Designing a minibinder against the toxin RelE

This site on RelE, an addiction module toxin from the Terrabacteria group, mixes nonpolar side chains with acidic and basic ones. A binder must cover the greasy surface without stranding the charges beside it. Nothing here is measured: structures and outcomes alike come from computer prediction.

Target sequence: MRIRWTTPARQDLARHHDYIAKDDPDAAERVEAAIAEAVERLADYPHRGRPGQRVGTRELVIADFPTYIVVYRVTETEVRITRIWHGRQSRSRN

Starting binder, 66 residues: NREANIRYIISLEKRIRKLRKKLREAKKKGKGKDKKKKKKEIKAILRRLRVLNHLLDQFIESLQDQ

Computed backbone of the complex, before any changes:
């Protein structure tokens, strides 16, 4: 199944990378790689993530960096990556 | 925005170029006798290149849509 990154998802990834890289470029690369590799595995295992907060969405927690969550949809033809949340930024609003 | 995306693309291209240089150096004949360590290093570099090329393709496609 094909993987497609939406514009918001690409912007989220770049923003997370730049934020980490200011203090620790090696850590930024490790987080980047973990997210991208987890997304690539969704091509073979599109339902691996849990059901998301919005109907029709799914969420994949990044095992090595569990504050990062990939939000995606599964269509007939593709896995569509819609957002990449960091818990302290978006999901930690309690 | 567009400028931040371009900046990230340039970073990806520089990192890819650096890794390709490391790959060529890891493949040099006559260096070291530890084939297992050399194979592991080459595999790690190839894995990283695959990730960066995937991201580069996604970000470049977004520029062509504008």
């Amino acid at each position: 199944m094909r993987i497609r990154w939406t514009t918001p998802a690409r912007q989220d990834l770049a923003r997370h990378h730049d934020y980490i890289a200011k203090d620790d470029p090696d850590a930024a690369e490790r987080v980047e790689a973990a997210i991208a590799e987890a997304v690539e595995r969704l091509a073979d295992y599109p339902h691996r993530g849990r059901p998301g907060q919005r109907v029709g969405t799914r969420e994949l927690v990044i095992a090595d960096f569990p504050t990062y969550i990939v939000v995606y949809r599964v269509t007939e033809t593709e896995v569509r990556i819609t957002r990449i949340w960091h818990g302290r930024q978006s999901r930690s609003r309690n | 925005n567009r400028e931040a995306n371009i900046r990230y693309i340039i970073s990806l291209e520089k990192r890819i170029r650096k890794l390709r240089k490391k790959l060529r150096e890891a493949k040099k004949k006559g260096k070291g006798k530890d084939k297992k360590k050399k194979k592991k290093e080459i595999k790690a570099i190839l894995r990283r290149l695959r990730v960066l090329n995937h991201l580069l393709d996604q970000f470049i496609e977004s520029l062509q849509d504008q």

The binder meets the target with two helices. Each round alters the template, the best design so far, and is compared with it.

1. Is a variant with R15Y, R48E, L55F and S62E worth making for tighter binding? No, it is predicted to bind far worse. No reliable pose emerges. Binder R15 loses the charge that pairs with target E29 and E32, E48 puts an acid near E29, and F55 may crowd leucine's place among target W5, L13, E32 and A36. No single substitution can be blamed.

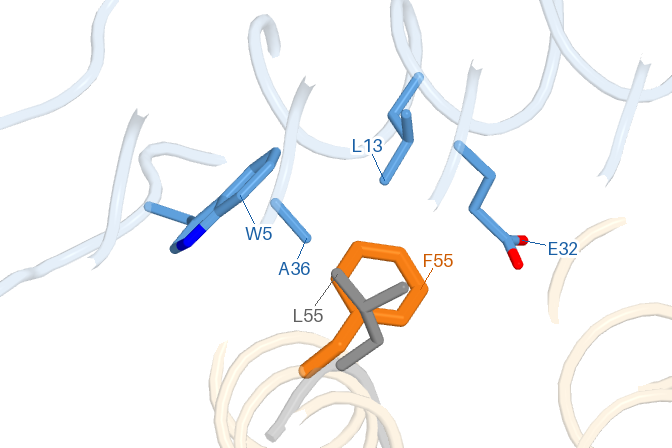
L55F overlaid on the earlier pose beside W5, L13, E32 and A36, with the old side chain gray, the new one orange and target residues blue. Only one of the repeated predictions is pictured each time, with dashes for its possible hydrogen bonds; a bond that most other predictions lack is treated as absent in the text.

2. Do R47H and F59Q strengthen or weaken the complex? They weaken it greatly in the prediction. In the template's second helix, R47 forms a salt bridge with target E37, and F59 rests against target R10 and A14. Removing a charge and a nonpolar ring leaves no dependable pose, and either loss could matter.

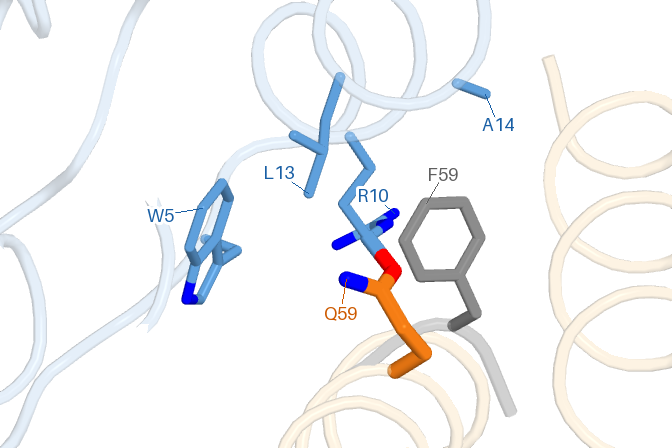
F59Q with target W5, R10, L13 and A14.

3. With R48W as the only difference, would binding stay the same? No, predicted binding drops sharply. Binder R48 only grazes target E29, yet the variant cannot be placed with confidence. That faint contact does not explain the loss, though tryptophan may be too bulky.

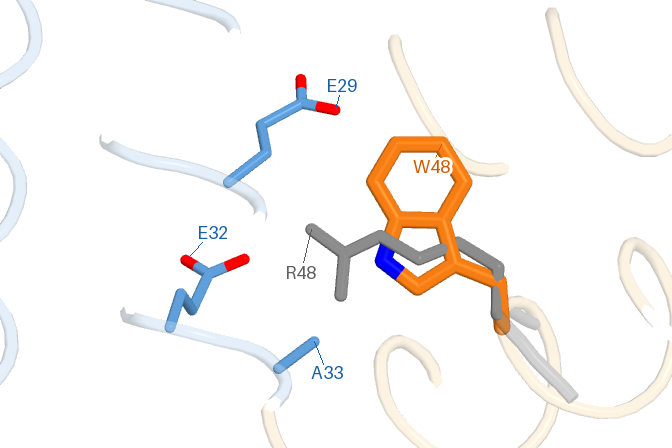
R48W overlaid on the earlier pose, near target E29, E32 and A33.

4. Would swapping in A44E be an upgrade? No, it is predicted to be a wash. Neither residue keeps a steady hold on the target from this second-helix position, and the starting design remains the template.

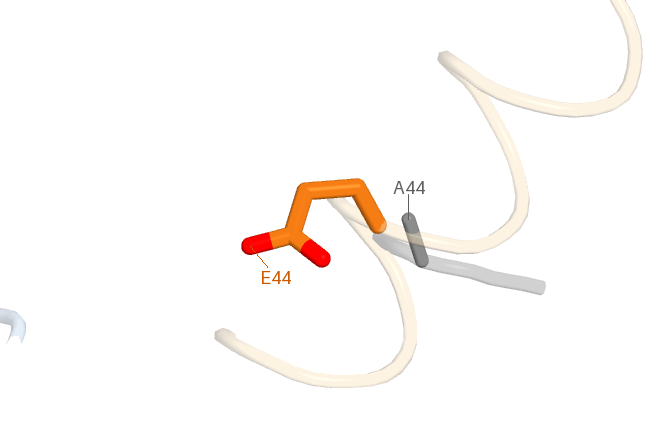
A44E, with no target residue close enough to draw.

5. Is binding increased, decreased or unchanged by H54Y? It is predicted to increase. Binder H54 hydrogen-bonds to target W5, while tyrosine keeps such a bond and also lies against W5 and E40. The larger ring plausibly covers more surface, outweighing the loss of binder Q58's hydrogen bond to the W5 backbone. Y54 joins the template.

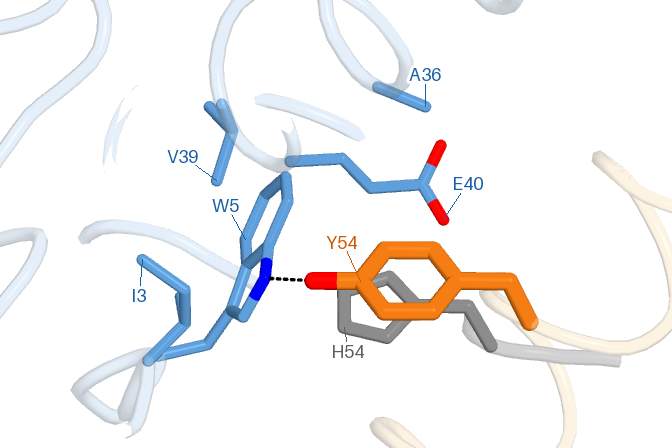
H54Y with target I3, W5, A36, V39 and E40.

6. Does N5L improve or worsen binding? It improves predicted binding. On the binder's first helix, N5 hardly reaches target R10, whereas leucine nestles against R10 and Q11. These polar residues have hydrocarbon stems, which probably suit a nonpolar neighbor. L5 is kept.

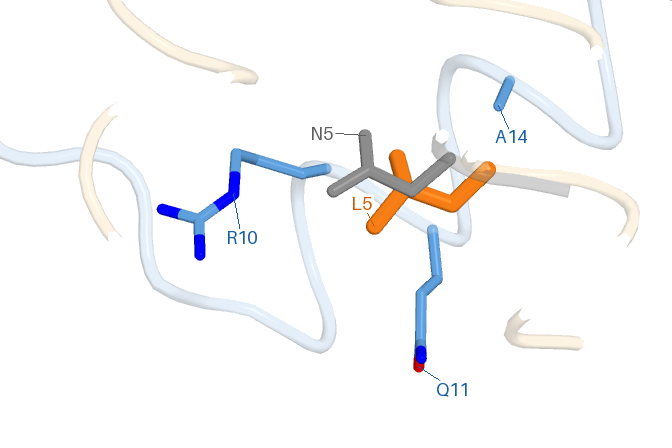
N5L with target R10, Q11 and A14.

7. Is a variant with A44E, R48F, L52K and D65E worth synthesizing? Likely yes, as tighter binding is predicted. Binder position 48 trades the template's salt bridge with target E29 for a ring against E29, R30 and A33. Where L52 only brushes target E32, K52 pairs with E29 and E32. E44 and E65 make no steady contact. The new packing and relocated charge may complement each other, but neither is tested alone. All four substitutions carry forward.

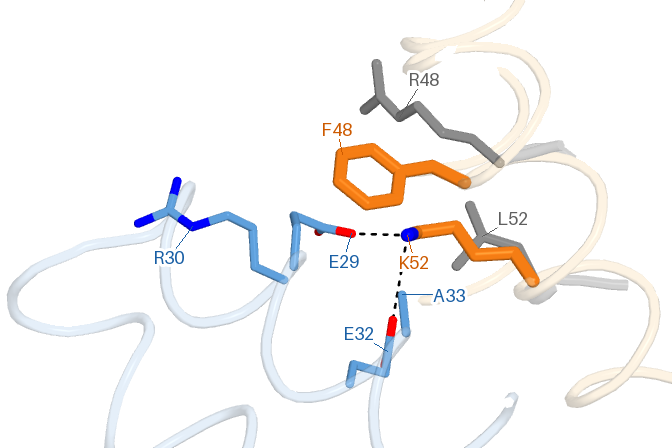
R48F and L52K with target E29, R30, E32 and A33.

8. Does R15H strengthen or weaken the complex? Neither, by prediction. Binder R15 packs against and hydrogen-bonds to target H17 and forms salt bridges with E29 and E32, while histidine merely skims H17 and E29. Those contacts appear dispensable, perhaps because binder K52 serves the same acids. The template is unchanged.

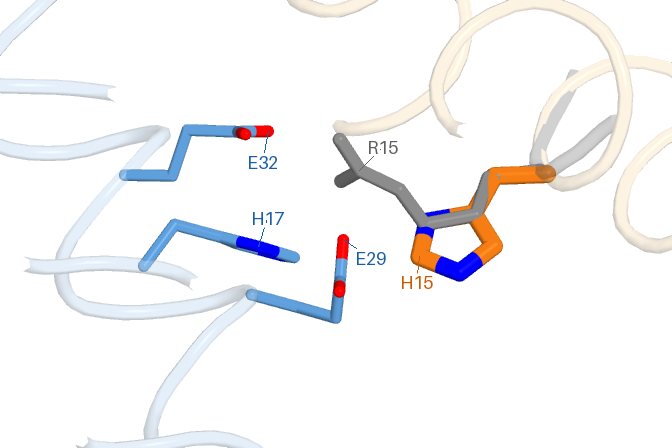
R15H with target H17, E29 and E32.

9. If F48L, L55M and F59Y were the only differences, would binding hold steady? No, it is expected to fall steeply. All three original side chains pack against the target, with F59 now on W5, R10 and L13, and the variant has no trustworthy pose. These conservative changes may spoil a close fit, but their effects cannot be separated.

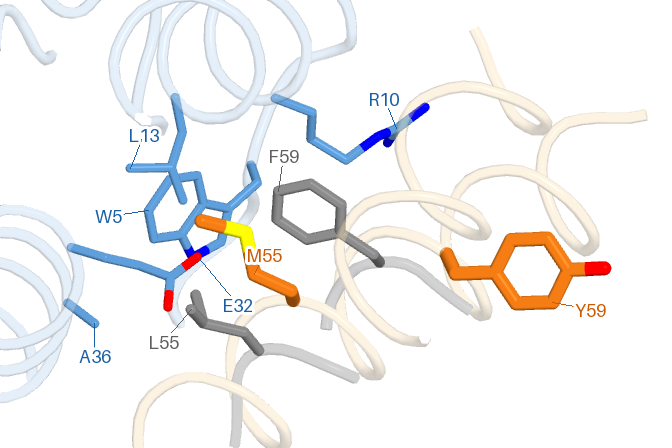
L55M and F59Y overlaid on the earlier pose, with target W5, R10, L13, E32 and A36.

10. Suppose F59Q goes in alone: is that an upgrade? No, it is a large predicted downgrade. Phenylalanine covers target W5, R10 and L13, but glutamine makes no lasting contact, and binder Y8 also leaves target H17. A polar amide seems a poor substitute for a ring on this largely nonpolar patch.

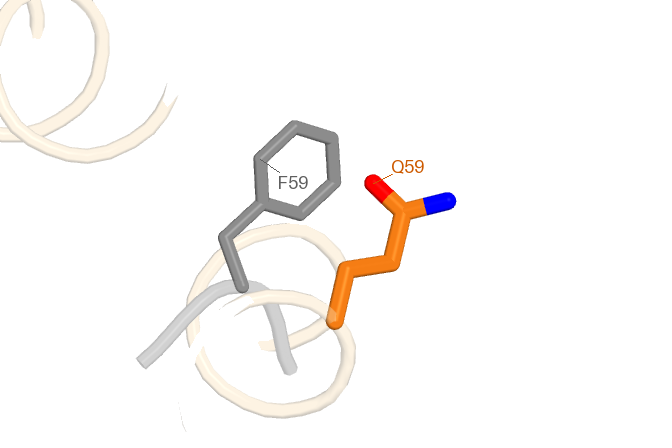
F59Q with the old binder overlaid on the new pose and no target residue close enough to draw.

11. How would you classify the effect of K52R on binding? As a large predicted decrease. Binder K52 bridges target E29 and E32, and although arginine keeps the charge, no convincing pose results. Its broader tip may not fit, but the contacts do not settle the cause.

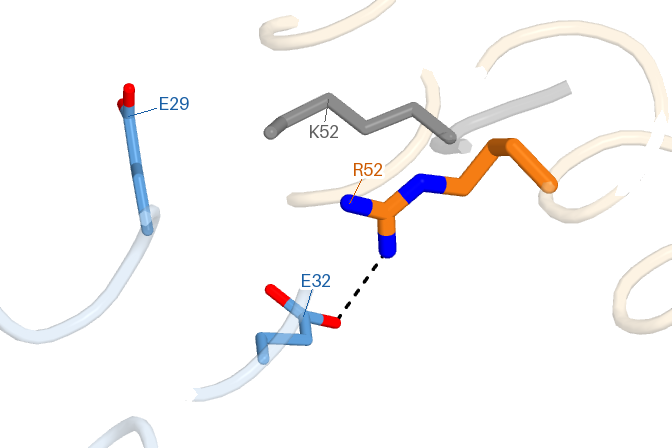
K52R with target E29 and E32.

12. Do Y8I and R15G improve or worsen binding? Together they are predicted to improve it. Binder Y8 lies on target A14 and H17 and hydrogen-bonds to E32, whereas I8 sits against R10, Q11 and A14. G15 gives up all of arginine's contacts. Elsewhere, binder K22 and E61 gain salt bridges with target D26 and R2, while Y54 loses its hydrogen bond to W5. Smaller side chains may let the first helix settle differently. Both enter the template, with the credit undivided.

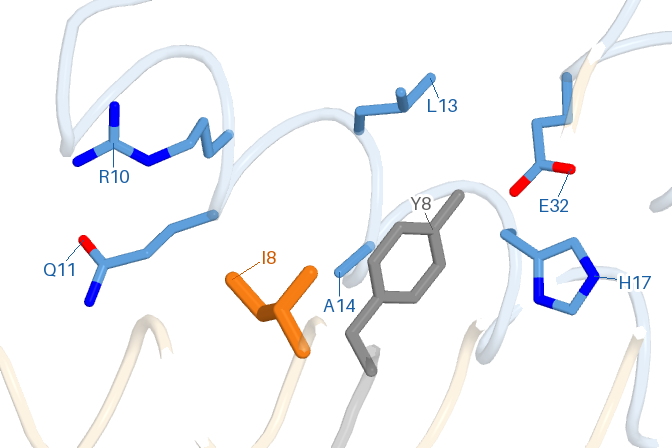
Y8I with target R10, Q11, L13, A14, H17 and E32.

13. Is L55V worth making for tighter binding? No, it is expected to bind much more weakly. Binder L55 reaches target W5, L13, E32 and A36, but valine touches only L13, and binder L5 and I8 slip off target R10. Valine is nonpolar too, but probably too short to fill this space.

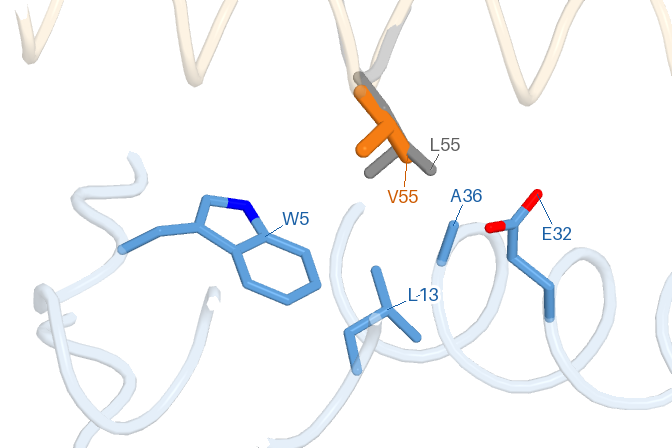
L55V with target W5, L13, E32 and A36.

14. Do V51A, S62A and Q66M strengthen or weaken the complex? They strengthen the modelled complex. Binder A51 keeps valine's contact with target A33 but lets go of E37, and binder R47 now packs against both. A62 gives up serine's hydrogen bond to target R10, and M66, at the binder's tip, newly grazes R10. Trimming position 51 may allow a closer approach, though no variant isolates it. All three are kept.

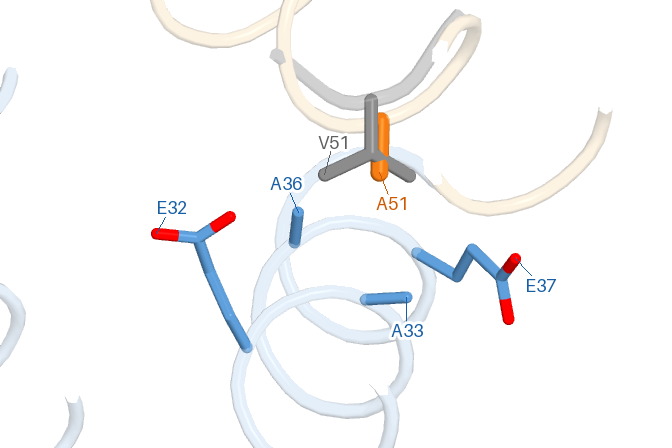
V51A with target E32, A33, A36 and E37.

15. Would binding stay the same with L19R, F48W and K52H? No, a large decrease is predicted. Binder L19 has no regular target contact, but F48 covers target E29, R30 and A33, and K52 pairs with E29 and E32. The variant has no credible pose. Extra bulk at 48 would echo round 3, and histidine at 52 is mostly uncharged, so either could contribute.

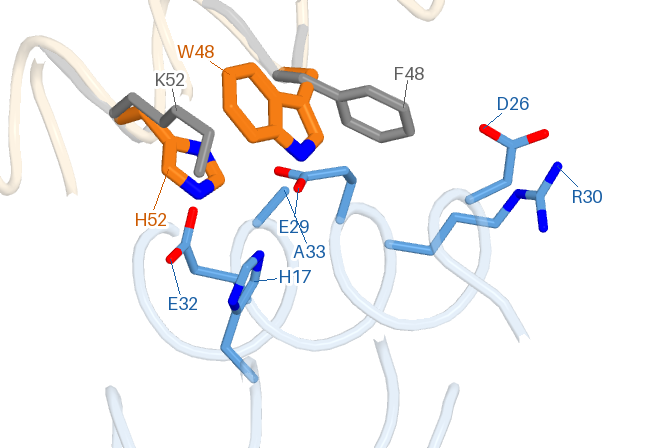
K52H and F48W overlaid on the earlier pose, with target H17, D26, E29, R30, E32 and A33.

16. Would swapping in L12V, F48H and F59Y be an upgrade? No, the prediction is a severe downgrade. Binder V12 loses leucine's light touch on target E32, H48 keeps E29 but not R30 or A33, and Y59 packs on W5 and R10 as phenylalanine does. Salt bridges from binder E44 to target R30 and from E61 to R2 also vanish. Thinner packing at 48 is a plausible cause, but is not isolated.

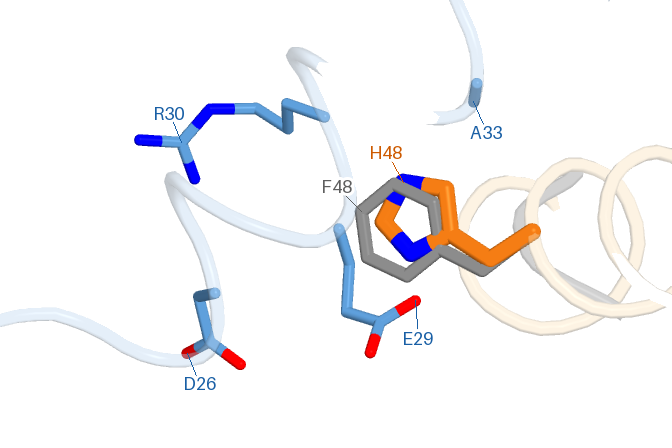
F48H with target D26, E29, R30 and A33.

The best design is the template from round 14, predicted to bind far better than the start and with a confidently modelled interface.

Final binder: NREALIRIIISLEKGIRKLRKKLREAKKKGKGKDKKKKKKEIKEILRFLRAKNYLLDQFIEALQEM

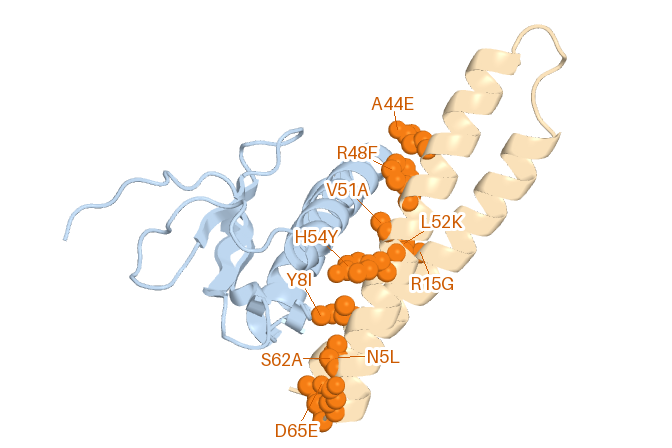
The final complex, with the target pale blue, the binder pale orange and side chains that differ from the start as orange spheres.

The predictions favor a closely fitted nonpolar core on the binder's second helix: leucine at 55 among target W5, L13, E32 and A36, phenylalanine at 59 on W5 and R10, and tyrosine at 54 against E40. On the first helix, they favor leucine at 5 beside target R10. Binder F48 over target E29, R30 and A33, I8 against R10, Q11 and A14, and the small A51 on A33 also belong to the best design, though each arrives with other substitutions.

Around this core, the modelled interface pairs opposite charges: binder K52 with target E29 and E32, R47 with E37, R50 with E40, K22 with D26, E44 with R30, and E61 and E65 with R2. Arginine at binder position 15 appears unnecessary once K52 is present. The predictions argue most clearly against tryptophan at 48, arginine at 52, valine at 55 and glutamine at 59, which suggests that shape matters here alongside charge and greasiness.